Side-chain replacements in a minibinder against a dienelactone hydrolase domain-containing protein

The target is a dienelactone hydrolase domain-containing protein from Actinomycetes.

Target sequence: MPTTTLRIPTPDGQADAFAAFPDGGGRHPGVLLYADAFGIRPVLREMARELAGHGYYVLVPNFFYRHGPAPLIELPEHIGEEVRPEIVGQLMPLIEAHTTERILRDADAYLRFLTTRPEVGAGPVGVIGYCIGGLLAMRTAAAHPGQVAAVAEFHGPWSPTGPTACTASSPRSPPRSTSATPKPT

Starting binder sequence: MELEVFEFLVPVEVDEDGRRVERERRVRVYLPKGFSRPPSVAVYPGREDYAMLLLFLGDYVLFFPVPKDERSIDEAEIYLLSPDFRRR

Predicted starting complex, target first:
Amino acid sequence: MPTTTLRIPTPDGQADAFAAFPDGGGRHPGVLLYADAFGIRPVLREMARELAGHGYYVLVPNFFYRHGPAPLIELPEHIGEEVRPEIVGQLMPLIEAHTTERILRDADAYLRFLTTRPEVGAGPVGVIGYCIGGLLAMRTAAAHPGQVAAVAEFHGPWSPTGPTACTASSPRSPPRSTSATPKPT
Amino acid sequence: MELEVFEFLVPVEVDEDGRRVERERRVRVYLPKGFSRPPSVAVYPGREDYAMLLLFLGDYVLFFPVPKDERSIDEAEIYLLSPDFRRR
Repeated sequence: MPTTTLRIPTPDGQADAFAAFPDGGGRHPGVLLYADAFGIRPVLREMARELAGHGYYVLVPNFFYRHGPAPLIELPEHIGEEVRPEIVGQLMPLIEAHTTERILRDADAYLRFLTTRPEVGAGPVGVIGYCIGGLLAMRTAAAHPGQVAAVAEFHGPWSPTGPTACTASSPRSPPRSTSATPKPT
Repeated sequence: MELEVFEFLVPVEVDEDGRRVERERRVRVYLPKGFSRPPSVAVYPGREDYAMLLLFLGDYVLFFPVPKDERSIDEAEIYLLSPDFRRR
């Protein structure tokens, strides 16, 4: 599967991004994939390649681009329990700085960029997100109901005793269909 | 548009502190009311670093990779808002 790195223009700068797409040309349905707070890393790139193998153009933006290119911190090959709290602590200020206004401004730019790729066909796109990326995915879908045909968020259970950024940032109830759903055909 | 929810519990393998463990993942699928095809869900035997969740919608299948190094992920919400996504 072909892969590339890109820079997505936004009102606040440029977001570096990873893309994977099917071999052999043509236009494909687009997918916007929001990573977790750990960001673009080998497993996320392999996940994007897997989706591309199923016929999708997959765009993975560094949504923390205001703070630097990905990776923003050095990550070990395995994020074990000994280092995980320190890594999350370094990422928490970035998470807190990523306000709803920034999320929505960036989502508009990401979707505009995705839907104008030569490898992306007409029609709405899919959006996927993990932990904080799940919140971003849901806000993207809610703000762009005609452009997002499907949205998936992956998260842990919401819990007062679950202090990780992943569990704390997940919506406790999904946006019910009421604000963002297209009409069935 | 009103949505109908379908809930599944599926086993997935995750990496917890260097151990491979099996956990249950709750998957909620939200479809428009009047969507006549009931969904089903399966878990694909995992890759080394991520699991694959498959959502079957009649003649279509959607693929969702989930990283195993995010051990706190045990829930998914999947909203199908338009049939146009399956256009290919």

All structures and binding effects described here are computed rather than measured, and they may be mistaken.

The first mutant carries Arg71Asp, in a binder loop where the arginine forms a salt bridge with target Glu81 but lies close to target Arg84. What happens to predicted binding is that it goes up, and this mutant becomes the running best. The aspartate gives up the bridge and faces a like charge in Glu81, while the backbone of binder Asp69 gains a hydrogen bond to Arg84. Relief of the repulsion between the arginines probably outweighs the lost pairing.

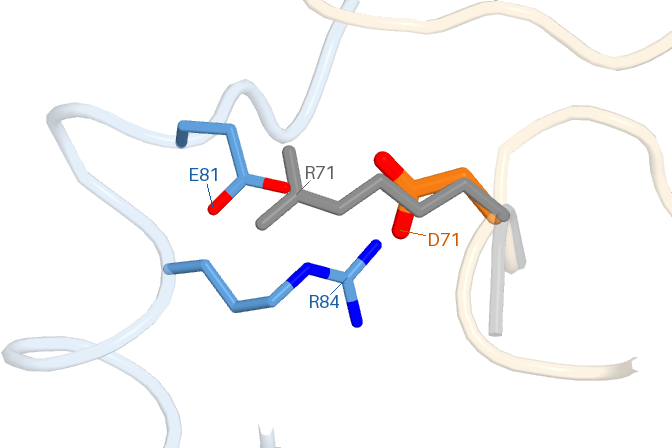
Arg71Asp beside target Glu81 and Arg84, with the old side chain gray, the new one orange and target residues blue. These views use one predicted model apiece and draw its polar contacts as dashes; some don't hold up in repeat predictions, and the text doesn't count them.

The second mutant combines Phe63Val, Ser72Gly, Ile73Gly and Asp74Ser. On the target, the phenylalanine touches His54, the serine Cys166, the isoleucine Tyr130, Cys131, Phe154 and Cys166, and the aspartate residues 155 to 157. With the running best as the baseline, the set lowers predicted affinity. The binder shifts and the glycines make only faint contact. Lost nonpolar surface and a floppier loop are plausible causes, though no replacement is isolated.

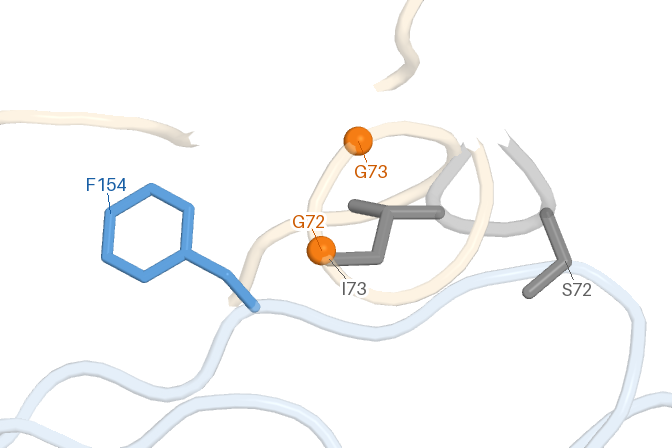
Ser72Gly and Ile73Gly near target Phe154, with the old binder overlaid on the new pose.

Pro38Tyr alters a binder loop residue that only grazes target Pro182. It is predicted to be unfavorable for binding. The tyrosine finds no stable partner, and the binder moves, losing contacts elsewhere with target His78, Ala122 and Arg176. The proline may matter more for shaping its loop than for touching the target.

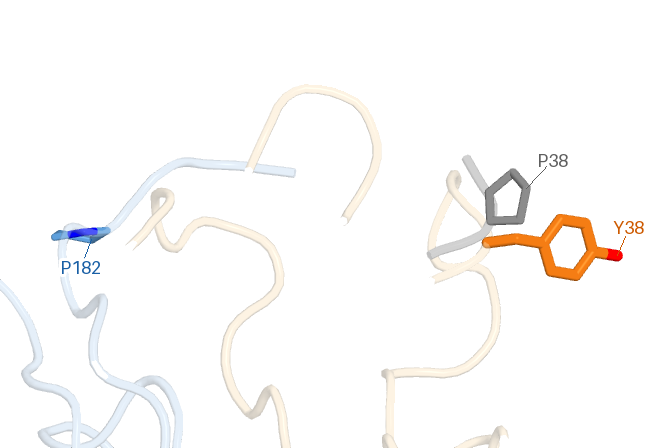
Pro38Tyr near target Pro182.

Phe6Met and Asp74Glu come next. Binder Phe6, in the first strand, rests against target Pro182 and Pro184, while Asp74, in the sixth, bonds backbone to backbone with target His155 and touches Gly156 and Pro157. Computed binding goes down. Glu74 keeps the backbone bond and the Pro157 contact, but Met6 has no lasting contact. An aromatic ring may suit the prolines better, although the pair is not separated here.

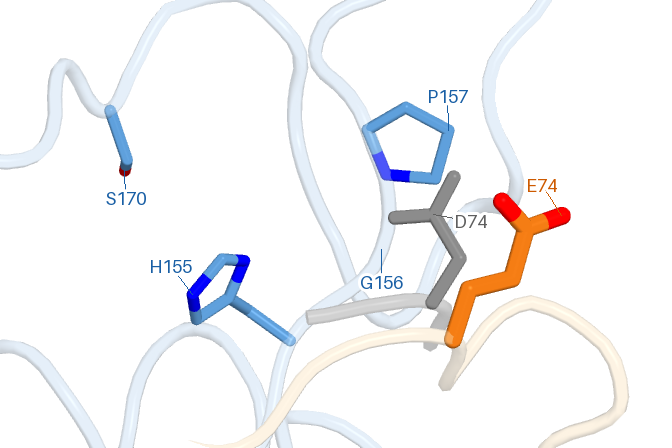
Asp74Glu with target His155, Gly156, Pro157 and Ser170.

The fifth mutant pairs Leu62Ile with Glu77Asn. The leucine brushes target Tyr56; the glutamate, in the sixth strand, pairs its backbone with target Glu153 and hydrogen-bonds to target His155. Against the running best, predicted affinity falls sharply. Ile62 loses touch, and Asn77 bonds to Glu153 but no longer reaches His155. That link may be worth more than removing the repulsion between the glutamates.

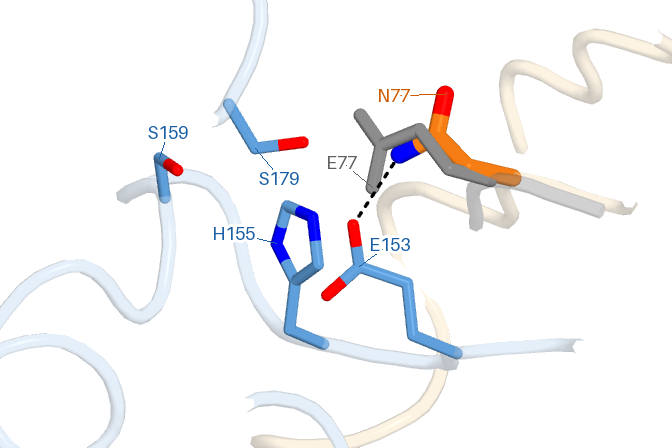
Glu77Asn with target Glu153, His155, Ser159 and Ser179.

Phe6Tyr, Phe8Ser, Glu22Leu and Glu77Thr are then made together. The phenylalanines cover the target's tail at Ala180 to Pro182 and Pro184, Glu22 skims target Arg176, and Glu77 holds target His155. The combination is strongly unfavorable for modelled binding. The new residues at 6, 8 and 22 all disengage, and Thr77 contacts Glu153 but not His155. Losses at the tail and the strand may both contribute.

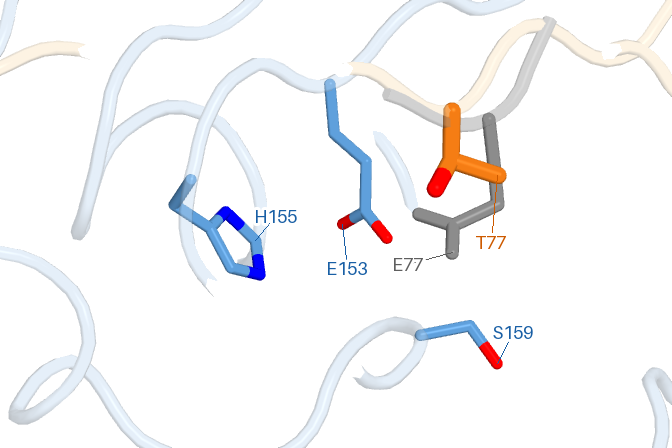
Glu77Thr with target Glu153, His155 and Ser159.

The seventh mutant carries Phe6His, Glu24Arg, Glu75Tyr and Ile78Val. Besides the proline contacts of binder Phe6, this involves Glu24, bonded to the backbone of target Arg176 and Ser177, and Glu75 and Ile78, which lie against target His155 and Ala152, respectively. Predicted binding drops steeply. The binder cannot be placed reliably, so contacts offer no explanation, though an arginine beside target Arg176 could be repelled.

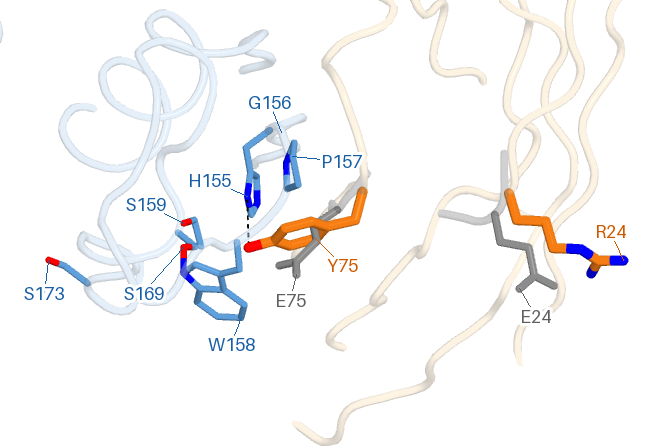
Glu75Tyr and Glu24Arg with target residues including His155, Pro157, Trp158 and Ser173.

Asp74Arg reverses the charge of the binder residue lying along target His155, Gly156 and Pro157. Relative to the running best, it greatly lowers predicted affinity. The backbone bond and Pro157 contact survive, but the binder shifts and its Leu53 leaves target Phe154. A long, positive side chain seems ill suited to this end of the strand, although local contacts do not show why.

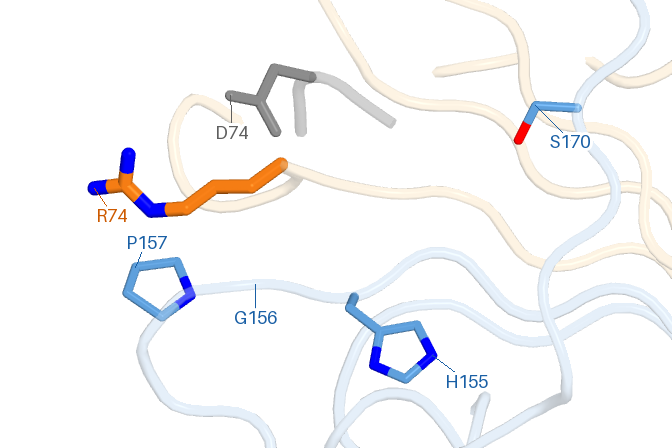
Asp74Arg with target His155, Gly156, Pro157 and Ser170.

Ser40Pro, Pro67Leu, Glu75Arg and Ile78Phe make up the ninth mutant. The serine just reaches target Ala180, the proline nestles against target Val43, Met47 and Tyr130, and the glutamate and isoleucine meet target His155 and Ala152. The set is predicted to be highly unfavorable for binding. No dependable arrangement of the complex emerges. A proline within a strand, added bulk or the reversed charge could each be responsible.

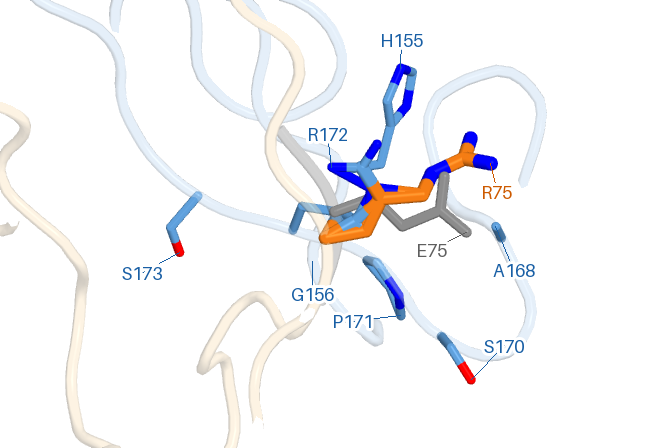
Glu75Arg with target residues including His155, Ser170 and Arg172.

The tenth mutant combines Glu16Ile and Arg88His. The glutamate forms a salt bridge with target Arg172, and the binder's terminal arginine contacts target Tyr56 and Gly126. Binding goes down in the prediction. Ile16 merely brushes target Glu81, and His88 makes no persistent contact, so the binder may suffer from losing peripheral anchors.

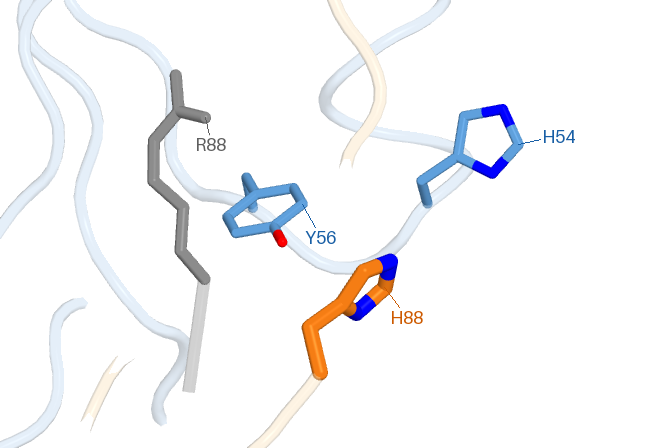
Arg88His near target His54 and Tyr56, with the old binder overlaid on the new pose.

Phe63Pro and Tyr79Ile follow. The phenylalanine, in the binder's fifth strand, touches target His54; the tyrosine, in the sixth, lies against target Met138 and Val151 and pairs with the Val151 backbone. Compared with the running best, the pair raises predicted affinity and is carried forward. Pro63 contacts target Leu51 and Tyr56 as well as His54, Ile79 preserves the tyrosine's contacts, and binder Leu81 reaches target Val148. Compact nonpolar side chains may seat more closely here, but the credit cannot be divided.

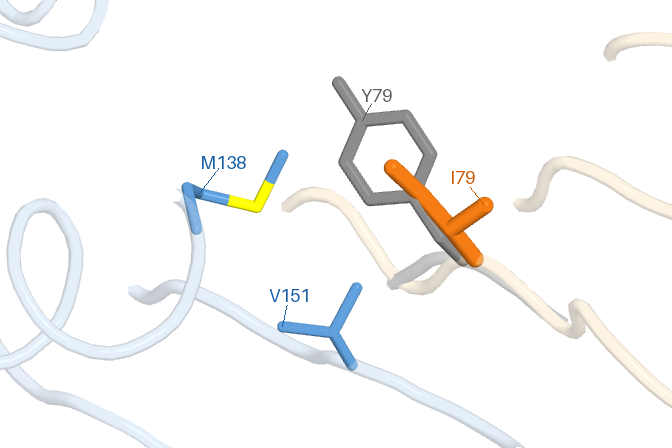
Tyr79Ile with target Met138 and Val151.

Glu77Thr is now tested alone, replacing the glutamate that lies against target Glu153 and hydrogen-bonds to target His155. It is unfavorable for computed binding. The threonine keeps the backbone pairing and touches target Met138, but loses His155. As with asparagine earlier, the shorter, neutral side chain misses the histidine, which suggests that the glutamate's reach and charge are useful.

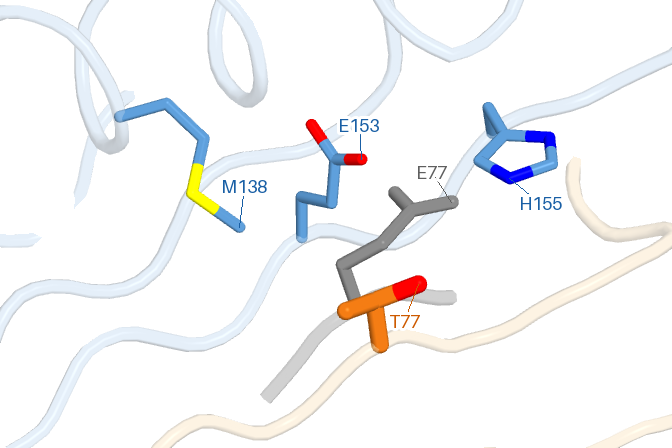
Glu77Thr with target Met138, Glu153 and His155.

The thirteenth mutant carries Phe64Ile, Glu75Ile, Leu81Tyr and Arg88Asp. On the target, the phenylalanine spans Ile128, Ala152 and Phe154, the glutamate pairs with His155, and the leucine touches Val148 and pairs with Ala149; the arginine is by now unengaged. What happens to predicted binding is that it falls a long way. Ile64 retains only Phe154, and positions 75 and 81 lose their backbone bonds. The sixth strand appears to loosen at both ends while the hydrophobic center is less well filled.

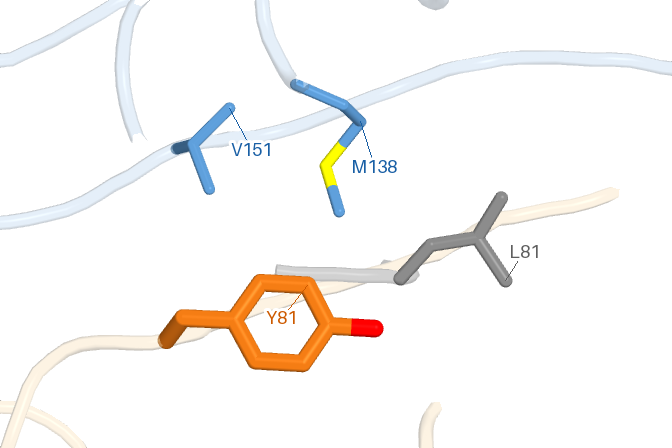
Leu81Tyr near target Met138 and Val151, with the old binder overlaid on the new pose.

Ile73Pro alters the binder loop just before the sixth strand, where the isoleucine contacts target Cys131, Phe154 and His155. Taking the running best as the baseline, it lowers predicted affinity. The proline keeps Phe154 and His155 but loses Cys131. Binder Asp71 gains a salt bridge with target Arg84, while binder Glu70 leaves target Asp36. In this setting, the smaller ring may fill the site less well.

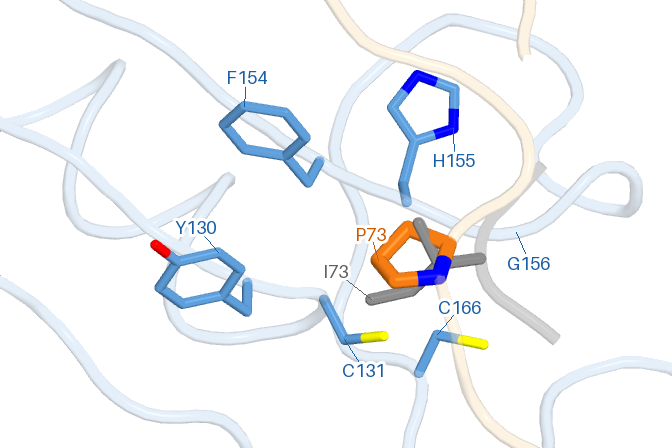
Ile73Pro with target residues including Tyr130, Cys131, Phe154 and His155.

The fifteenth mutant combines Leu3Phe, Tyr50Ile, Ile73Pro and Asp84Ala. Binder Leu3 and Asp84 have no regular partners, and Ile73 sits as before. Binder Tyr50, in the fourth strand, lies along a target helix at Val43, Glu46, Met47 and Glu50, hydrogen-bonding to the last. The set is predicted to be favorable for binding and becomes the running best. Ile50 gives up Val43 and the hydrogen bond, but binder Arg47 gains a salt bridge with target Glu46, and binder Tyr44 bonds to target His54. The smaller residue may let the binder settle differently against the helix. Since Ile73Pro alone is predicted to weaken binding, the gain apparently depends on its companions, though Phe3 and Ala84 remain out of contact.

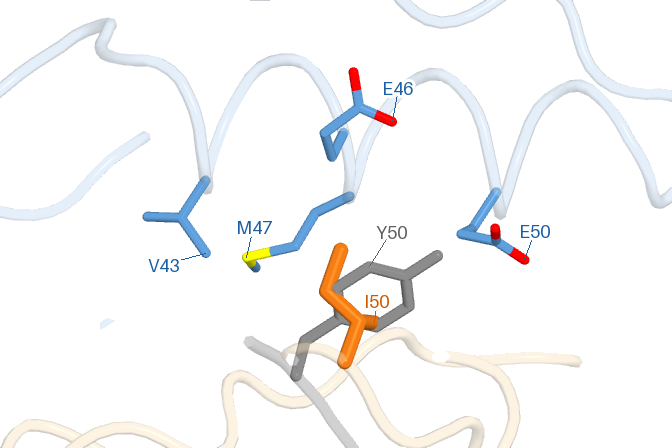
Tyr50Ile with target Val43, Glu46, Met47 and Glu50.

Met52Leu and Leu80Phe replace marginal contacts, the methionine with target Glu50 and His54 and the leucine with target Ala149 and Ala150. Modelled binding goes down. Leu52 stays marginal and Phe80 presses on Ala150, while binder Tyr44 loses its bond to His54 and binder Pro63 leaves target Leu51. The larger ring may nudge the binder off the helix, though its effect is not isolated.

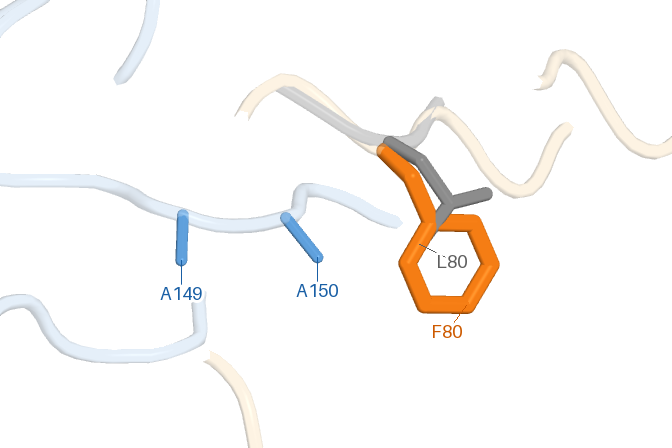
Leu80Phe with target Ala149 and Ala150.

Ser82Asn changes a binder loop residue that touches target Ala149 and pairs with its backbone. It keeps predicted affinity near that of the running best and is not adopted. Asparagine makes the same contacts, probably because the backbone does most of the work.

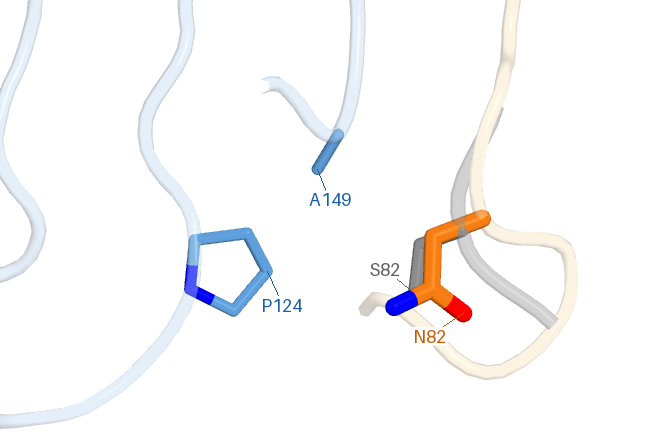
Ser82Asn with target Pro124 and Ala149.

The eighteenth mutant joins Asp74Glu to Ser82Asn, at binder residues whose backbones pair with target His155 and Ala149, respectively. The pair is about neutral for predicted binding and is not kept. Both pairings persist, and Glu74 adds contact with target Pro157 as binder Tyr44 loses its bond to target His54. Either acid seems acceptable at position 74, hinting that Phe6Met or the earlier background accounts for the fourth mutant's decline.

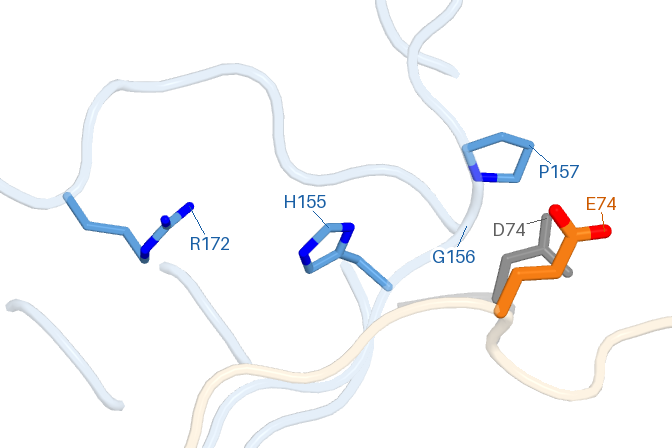
Asp74Glu with target His155, Gly156, Pro157 and Arg172.

The best design overall is the fifteenth mutant, carrying Leu3Phe, Tyr50Ile, Phe63Pro, Arg71Asp, Ile73Pro, Tyr79Ile and Asp84Ala. Its interface is modelled with confidence, and it is predicted to bind far better than the starting design.

Final binder sequence: MEFEVFEFLVPVEVDEDGRRVERERRVRVYLPKGFSRPPSVAVYPGREDIAMLLLFLGDYVLPFPVPKDEDSPDEAEIILLSPAFRRR

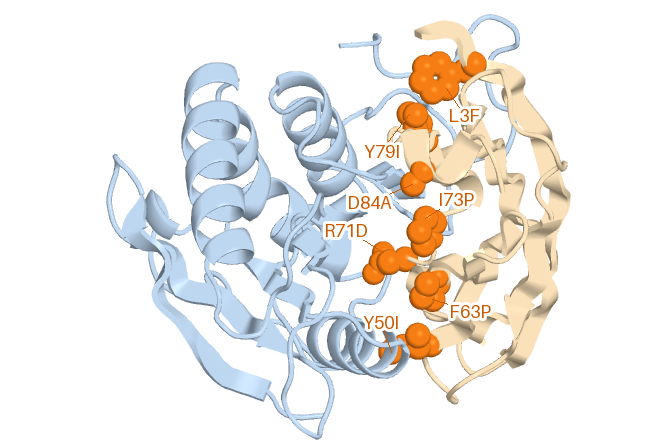
The final complex, with the target pale blue, the binder pale orange and side chains that differ from the start as orange spheres.

For this target, the predictions favor a binder whose residues 74 to 82 pair backbone to backbone with target His155, Glu153, Val151 and Ala149. They favor glutamate at binder position 77 to reach His155, either acid at 74, and aspartate over arginine at 71, facing target Arg84. The nonpolar surface is carried by binder Phe64, Val66, Pro73, Ala76 and Ile78 around target Ala152 and Phe154, and by Ile79 at target Met138. Along the target helix, the preferred design places compact nonpolar residues at 50, 63, 65 and 67, with binder Arg47 bridging target Glu46 and Glu50 and binder Tyr44 bonding to target His54.

The predictions disfavor arginine at binder position 74, short neutral residues at 77, tyrosine at 38, and proline at 73 without accompanying changes. More tentatively, since these are only tested in combination, they disfavor glycines at 72 and 73, a smaller residue at 64, loss of the glutamate at 75, and aromatic bulk at 78, 80 or 81.